Designing an antibody against alkaline shock protein 23

The target is alkaline shock protein 23, from bacteria of the order Bacillales. Its site is a largely helical surface where hydrophobic side chains lie beside glutamates. All structures and outcomes here come from computer prediction, and none has been measured.

Target sequence: MAEQIQQLEAGNIKISNDVVGKIAGMAALETPGIAAMSGGLSEGWAKRLSGKNVQKGVSVEVGQLEAAIDLRIIVLYETPIHEVSRILQQNVREAVESMTGLRVVEVNVKVEGVAFKDDAV

Starting antibody Fv: VH: EVQLVQSGAEVKKPGSSVKVSCKASGGTFSDSTFSWVRQAPGQGLEWMGGINRIIGLINYAQKFQGRVTITADESTSTAYMELSSLRSEDTAVYYCARLGFPQGNMFESWGQGTLVTVSS VL: NFMLTQPHSVSESPGKTVTISCTRSSGDIGRSKVYWYQQRPGSAPTTVIYNNDKRPSGVPDRFSGSIDSSSNSASLTISGLKTEDEADYYCQSFDFDNRLTVFGGGTKLTVL

Here is the predicted structure of the unmutated complex.
Amino acid sequence: MAEQIQQLEAGNIKISNDVVGKIAGMAALETPGIAAMSGGLSEGWAKRLSGKNVQKGVSVEVGQLEAAIDLRIIVLYETPIHEVSRILQQNVREAVESMTGLRVVEVNVKVEGVAFKDDAV
Amino acid sequence: EVQLVQSGAEVKKPGSSVKVSCKASGGTFSDSTFSWVRQAPGQGLEWMGGINRIIGLINYAQKFQGRVTITADESTSTAYMELSSLRSEDTAVYYCARLGFPQGNMFESWGQGTLVTVSS
Amino acid sequence: NFMLTQPHSVSESPGKTVTISCTRSSGDIGRSKVYWYQQRPGSAPTTVIYNNDKRPSGVPDRFSGSIDSSSNSASLTISGLKTEDEADYYCQSFDFDNRLTVFGGGTKLTVL
């Protein structure tokens, strides 16, 4: 009776959206040129909160063996946005795949704002 | 660039305990994962356990379950490993290591090692 | 739980190429990333390959990693061998089902 939860896809023991979201948000904030996740705290504050706020601006769909990730970010002023976005996608994919074993099928990036250097720290 | 400095060598008697410290500097302690890996003379690397601060879990290798305790003190940026009921076969160099983030489960930085000798 | 099996020792002459295998006992080698560590005598290990085939900054490009699904194994290849490559080499992977770190038994490389 206690084991029936483990038999169904919906009740499956698998990597939670919350864990994938934490990993993706942390990897995003460690990418040069990223000031913050949209709606979250700046990089310095997010690190001190141990990932509580890194999930803001991160939306994930986690399947049995796959994940899809949407990121809403604030970039630093004078950042080459399309180059930084490609690096961001690569970093988030590598972090999620290496830490969870899930295949990341897509990483979507939406730049929602720009922060000046004084505002970032 | 994270530097890990471990406590000094120890000589212990069978049946006693040892607690090895690992002080981290040059990085953020609270979002790091730390592992303990030992190496007996002439032998390979043996993972003992680790504390994953990102997801909030502590895991131990089955061989050491019940004898090993891994803790961390955020205020001093120091991780600890305590091994109890020591036997002669526990004579080894004990390493702490920080796992890389966001580069996955890579052992990015290693402490210098702590020799623990268990002799009758 | 799975094990990673490496040859106990390999040897080769300077300038030649050596390949060190790392075979996973159960489950697919591709289920998790493979890492390779070099350990010289008296020193802590250092990473030479991460994420199957990538090199950290400062590691020469004569070090390469690969995965072979048909033999369920990973390989570390060192070309243009130098005497300084003489060391023990360990593969490592992660068991996601049990949240365990798994090391191979290690391979002593001798450069003669």

H: and L: mark the antibody's heavy and light chains, each numbered sequentially, and residues without a prefix belong to the target. At the start, the heavy chain covers the area around M26, A95 and M99, while the light chain reaches E94, S98, T100 and G101. Each step is made on the template, the best design so far, and compared with it.

Q: In CDR-L2, L:N51 hydrogen-bonds to E94. What does L:N51L do?

A: Predicted affinity is lower, and the template stays. The variant has no reliable modelled pose, but leucine cannot make that side-chain hydrogen bond and probably suits the charged glutamate poorly.

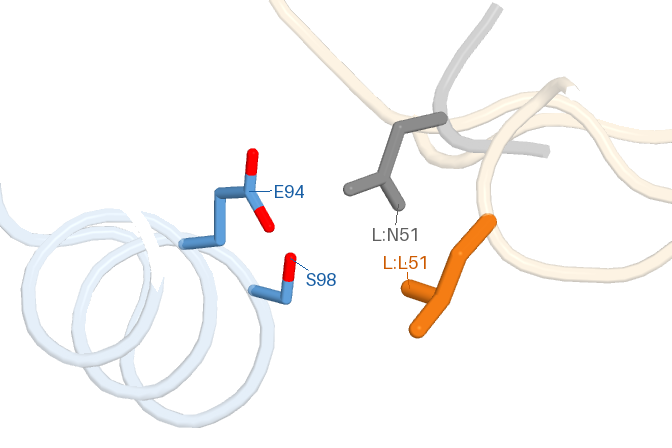
L:N51L near E94 and S98, with the old side chain gray, the new one orange and target residues blue. Here and below, any dashes link polar atoms that lie close in one sampled model; the description keeps to bonds found in a majority of the models.

Q: H:S30 in CDR-H1 has no stable contact, whereas H:F101 in CDR-H3 lies against I23, M26, A27, E30 and M99. How does H:S30Y+H:F101Y fare?

A: The pair lowers predicted affinity and is dropped. Its placement on the target is uncertain. An added hydroxyl may be costly in the mostly nonpolar patch around H:F101, though either mutation could be responsible.

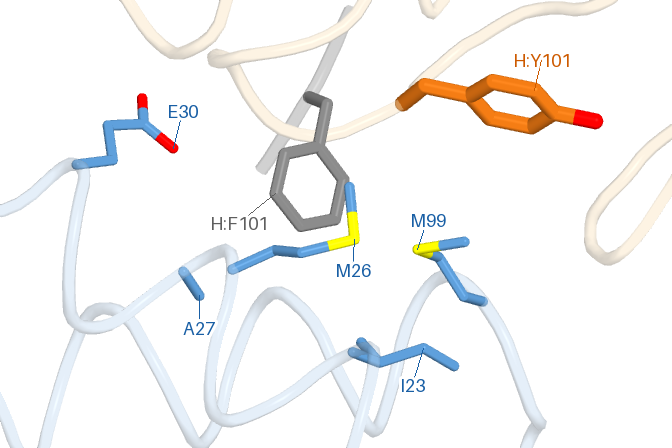
H:F101Y with I23, M26, A27, E30 and M99.

Q: L:F96 in CDR-L3 rests on S98, T100 and G101, where a helix ends. What follows from L:F96H?

A: Predicted affinity is lower, so phenylalanine remains. No dependable pose emerges, leaving no contacts to explain why the smaller, more polar ring falls short in this template.

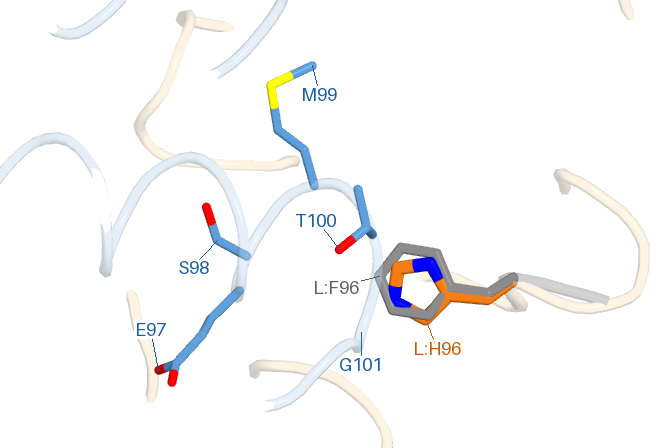
L:F96H overlaid on the template's pose, beside E97 through G101.

Q: What if L:F96L puts leucine against those same three residues?

A: This gives lower predicted affinity and is set aside. The binding arrangement is unresolved. Leucine keeps the hydrophobic character but lacks a flat ring, which may fit this helix end better.

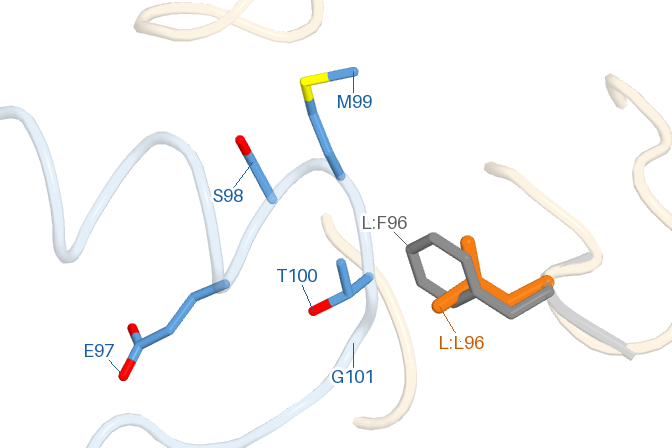
L:F96L overlaid on the template's pose, beside E97 through G101.

Q: H:I58 in CDR-H2 makes no consistent contact with the target. What happens with H:I58L?

A: Predicted affinity is higher, and this becomes the template. H:L58 forms backbone-to-backbone hydrogen bonds with Q6 and L8 and leans on Q7. Elsewhere, H:I51 meets I5 and H:Y60 meets Q7, although H:E74 approaches the similarly charged E3. Moving the side-chain branch away from the backbone may let CDR-H2 pair with the target's N-terminal segment.

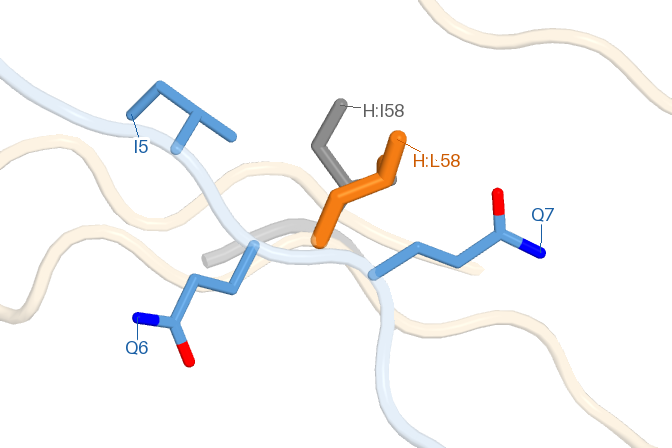
H:I58L near I5, Q6 and Q7, with the earlier antibody overlaid on the new pose.

Q: L:F96 now touches M99, T100 and G101. What is the effect of adding a hydroxyl through L:F96Y?

A: Predicted affinity is far lower, and the template is retained. The variant cannot be placed with confidence, so contacts offer no explanation for the loss.

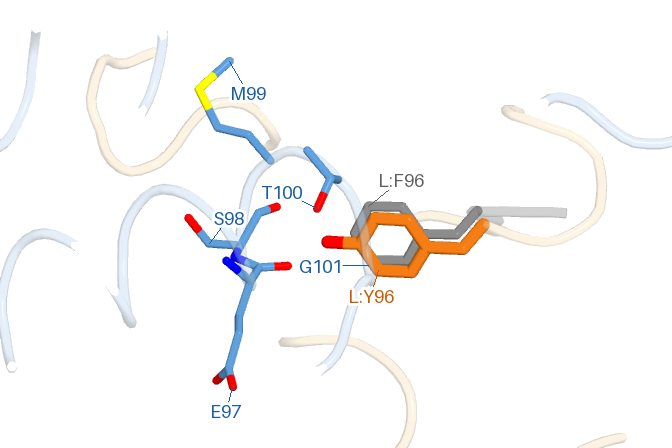
L:F96Y overlaid on the template's pose, beside E97 through G101.

Q: H:F34 in CDR-H1 has no lasting contact, while H:L58 engages Q6, Q7 and L8. What comes of H:F34Y+H:L58I?

A: The result is much lower predicted affinity, and neither mutation is kept. No clear pose forms. Restoring isoleucine plausibly undoes the backbone pairing, but H:F34Y may also contribute.

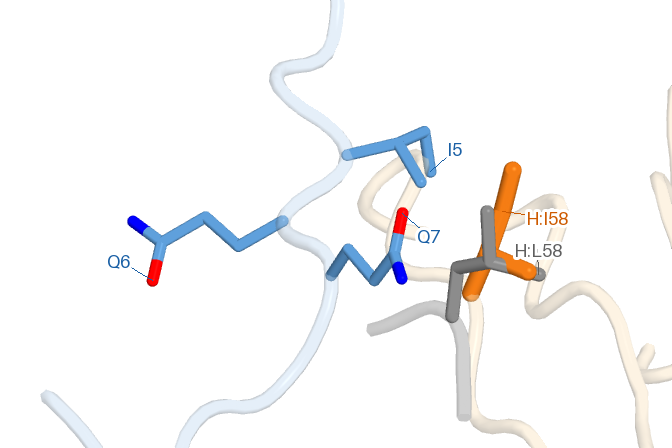
H:L58I overlaid on the template's pose, near I5, Q6 and Q7.

Q: H:D31 in CDR-H1 forms a salt bridge with K22. In CDR-L3, L:F96 covers M99, T100 and G101, and L:R99 touches I13. How does H:D31L+L:F96H+L:R99Y compare?

A: Predicted affinity is higher, and all three enter the template. H:L31 trades the salt bridge for nonpolar contact with M26, L:H96 sits on T100 and G101, and L:Y99 stays against I13. CDR-H3 also adjusts: H:P102 and H:Q103 reach E94, the H:G104 backbone hydrogen-bonds to S98, and H:F101 leaves I23. No single mutation can take the credit. L:F96H alone was unfavorable earlier, so it may depend on its surroundings or be offset by its partners.

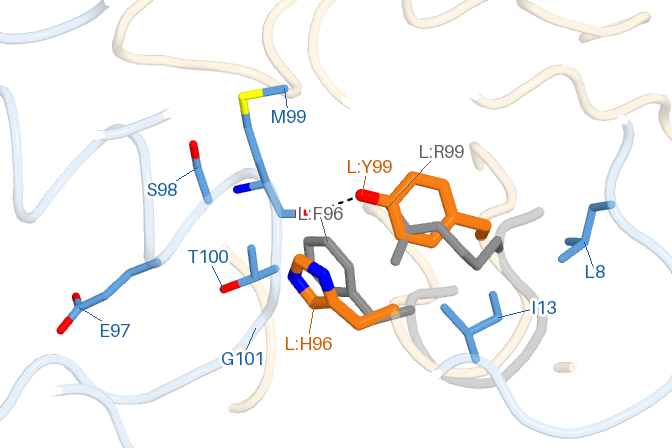
L:F96H+L:R99Y with L8, I13 and E97 through G101.

Q: With L:H96 resting on T100 and G101, what does L:H96Y bring?

A: It brings higher predicted affinity and is carried forward. L:Y96 keeps both contacts, adds S98, and hydrogen-bonds to the backbone of E97 and S98. Its hydroxyl probably satisfies carbonyls exposed at the helix end. Tyrosine fared badly when it replaced phenylalanine in an earlier template, so its value seems to depend on the rest of the interface.

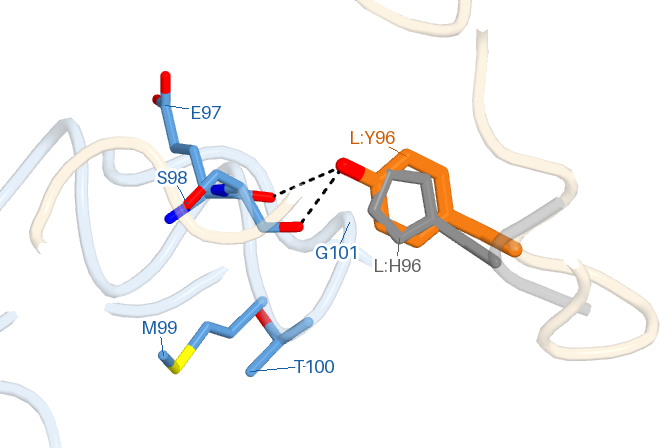
L:H96Y beside E97 through G101.

Q: H:R53 in CDR-H2 lies against I5, L:R31 in CDR-L1 grazes G101, and L:Y99 touches I13 while hydrogen-bonding to the M99 backbone. What about H:R53K+L:R31L+L:Y99R?

A: Predicted affinity is far lower, and the set is discarded. The antibody shifts, and neither H:K53 nor L:L31 holds a contact. L:R99 meets I15 and bonds to the backbone of M99 and T100. H:F29 loses M26 and E30, H:L31 picks up M26, and H:I54 moves from M99 to S50. Losing one or both arginines may unsettle the pose, but the effects are not separated.

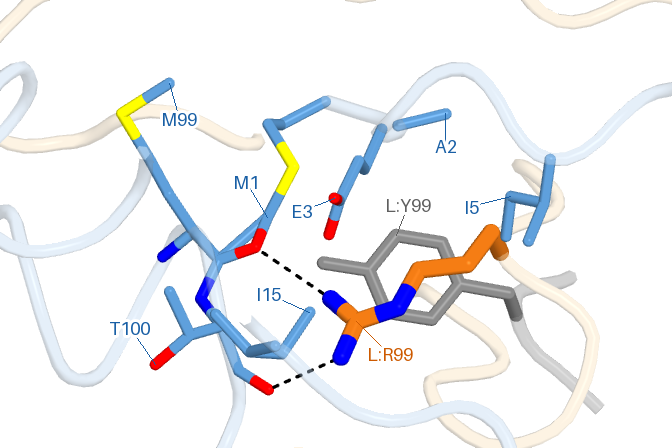
L:Y99R with M1, A2, E3, I5, I15, M99 and T100.

Q: H:T33 in CDR-H1 only brushes M99, and L:Y99 still engages I13 and the M99 backbone. How does H:T33N+L:Y99R turn out?

A: With higher predicted affinity, it becomes the template. L:R99 stretches along L8, I13 and T100 and hydrogen-bonds to the backbone of M99 and T100. H:N33 remains marginal, and H:P102 loses contact with N91. Arginine's long stem and hydrogen-bonding tip offer a plausible reason, though H:T33N cannot be excluded. This also suggests that arginine alone did not cause the previous loss.

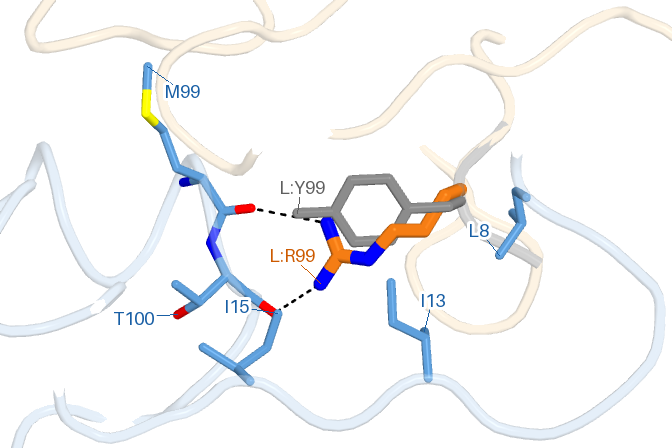
L:Y99R with L8, I13, I15, M99 and T100.

Q: The backbone of H:G104 in CDR-H3 hydrogen-bonds to S98, and L:N51 bonds to E94. What does H:G104H+L:N51Y do?

A: Predicted affinity ends up much lower, leaving the template in place. There is no trustworthy pose to inspect. Two bulky rings may crowd the helix, and the asparagine's bond to E94 is given up, as it was with L:N51L.

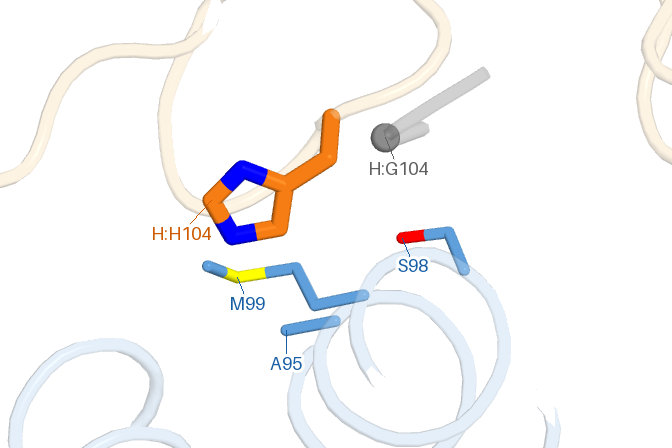
H:G104H beside A95, S98 and M99.

Q: H:F29 in CDR-H1 contacts M26 and E30, and H:L57 in CDR-H2 contacts I13. L:Y96 covers S98, T100 and G101 and bonds to the S98 backbone. What results from H:F29L+H:L57I+L:Y96F?

A: Predicted affinity is about the same, so the template stands. H:L29 touches M26 and W45, while H:I57 skims I5, Q6 and I13. L:F96 keeps the ring's contacts without the hydrogen bond. The hydroxyl seems dispensable here, unless the other mutations compensate.

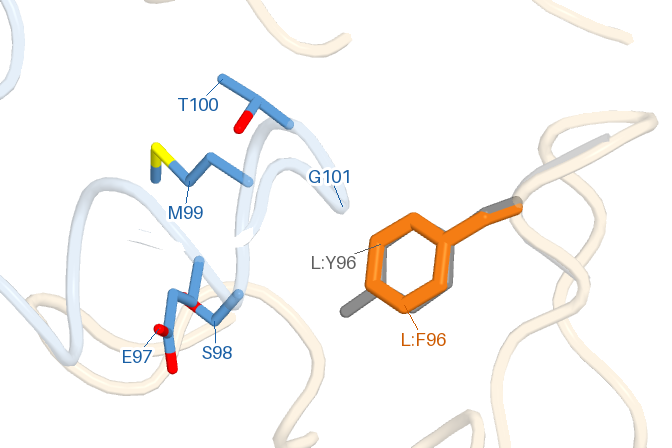
L:Y96F beside E97 through G101.

Q: H:G104 reaches S98 through its backbone. What if H:G104A adds a methyl group?

A: This leaves predicted affinity essentially unchanged, and glycine stays. H:A104 preserves the hydrogen bond and nestles against S98 and M99, but H:F29 loses M26 and E30. A small side chain appears to fit, with gains and losses perhaps cancelling.

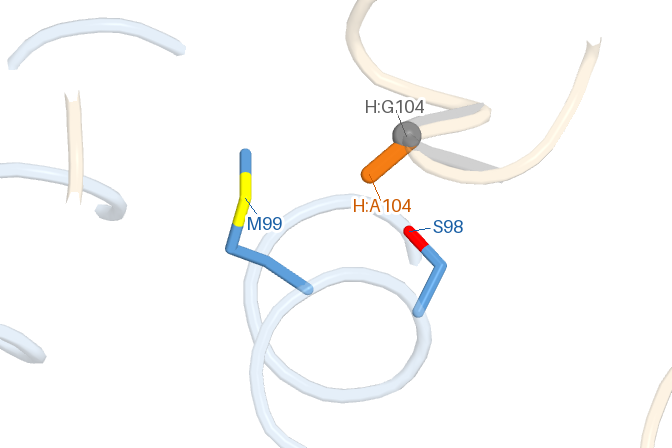
H:G104A beside S98 and M99.

Q: H:G56 in CDR-H2 pairs its backbone with that of Q6, and H:F101 spans M26, A27, E30, A95 and M99. How does H:G56I+H:F101V fare?

A: Far lower predicted affinity rules the pair out. In a displaced pose, H:I56 touches I5 without the Q6 bond, and H:V101 scarcely reaches M26 and M99. H:F29 loses M26 and E30, and H:R53 loses a salt bridge to E3. Valine is probably too short to bridge the helices, and isoleucine may distort the backbone pairing. Either could account for the loss.

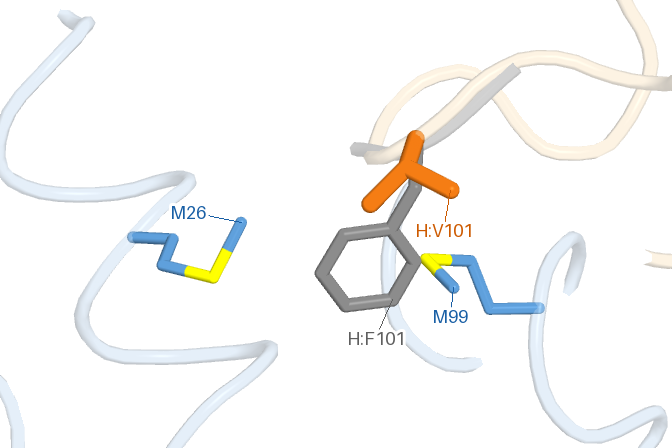
H:F101V near M26 and M99, with the earlier antibody overlaid on the new pose.

Q: H:R53 lies against E3 and I5, forming a salt bridge with E3. In CDR-H3, H:Q103 touches E94 and H:N105 hydrogen-bonds to the S98 backbone. What follows from H:R53S+H:Q103L+H:N105H?

A: Predicted affinity is much lower, and the template is kept. The pose is too uncertain to read. Serine cannot replace the salt bridge, and the other mutations may disturb polar contacts along the helix, but their shares are unknown.

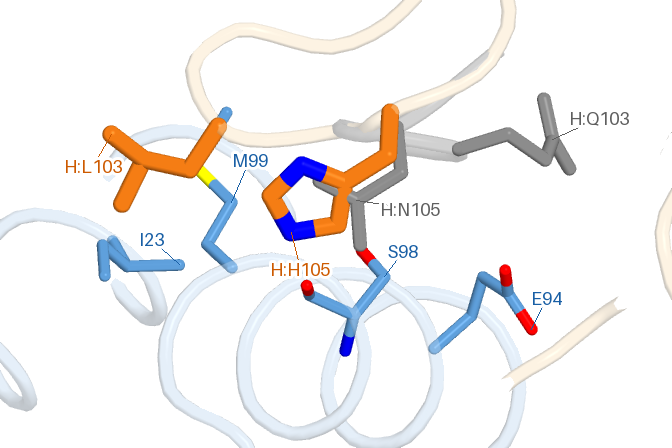
H:Q103L+H:N105H overlaid on the template's pose, near I23, E94, S98 and M99.

The best design overall comes from the H:T33N+L:Y99R step. It differs from the start by H:D31L+H:T33N+H:I58L+L:F96Y, with far higher predicted affinity and a confidently modelled interface.

Its sequence: VH: EVQLVQSGAEVKKPGSSVKVSCKASGGTFSLSNFSWVRQAPGQGLEWMGGINRIIGLLNYAQKFQGRVTITADESTSTAYMELSSLRSEDTAVYYCARLGFPQGNMFESWGQGTLVTVSS VL: NFMLTQPHSVSESPGKTVTISCTRSSGDIGRSKVYWYQQRPGSAPTTVIYNNDKRPSGVPDRFSGSIDSSSNSASLTISGLKTEDEADYYCQSFDYDNRLTVFGGGTKLTVL

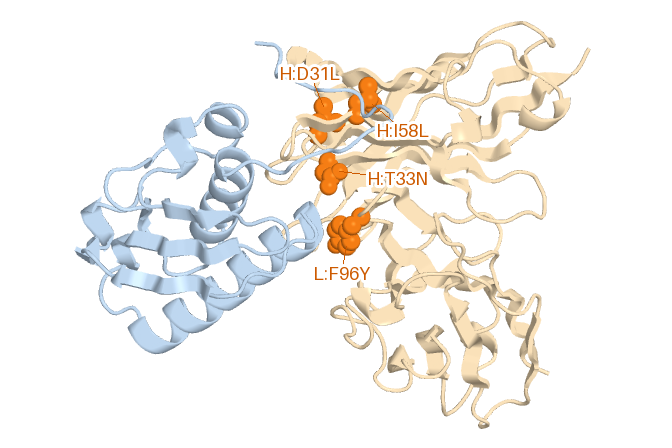
The final complex, with the target pale blue, the antibody pale orange and side chains that differ from the start as orange spheres.

Against this target, the predictions favor a hydrophobic center, with phenylalanine at H:101 spanning the helices around M26, A95 and M99, supported by H:I54 and H:I55. They also favor CDR-H2 backbone pairing with Q6 and L8, using leucine at H:58 and glycine at H:56, with arginine at H:53 facing E3. Of these choices, only the leucine is tested in isolation.

Around E94 and S98, the models prefer hydrogen-bonding asparagines at L:51 and H:105, and glycine or alanine at H:104. The helix end suits an aromatic ring at L:96, either tyrosine or phenylalanine in the final setting, and arginine at L:99 to reach the exposed backbone.

The predictions argue against leucine at L:51 or L:96 and isoleucine at H:58. Combined mutations also caution against shrinking H:F101, putting bulk at H:104 or replacing H:R53. A mutation at L:96 or L:99 is best judged afresh whenever the rest of the interface changes.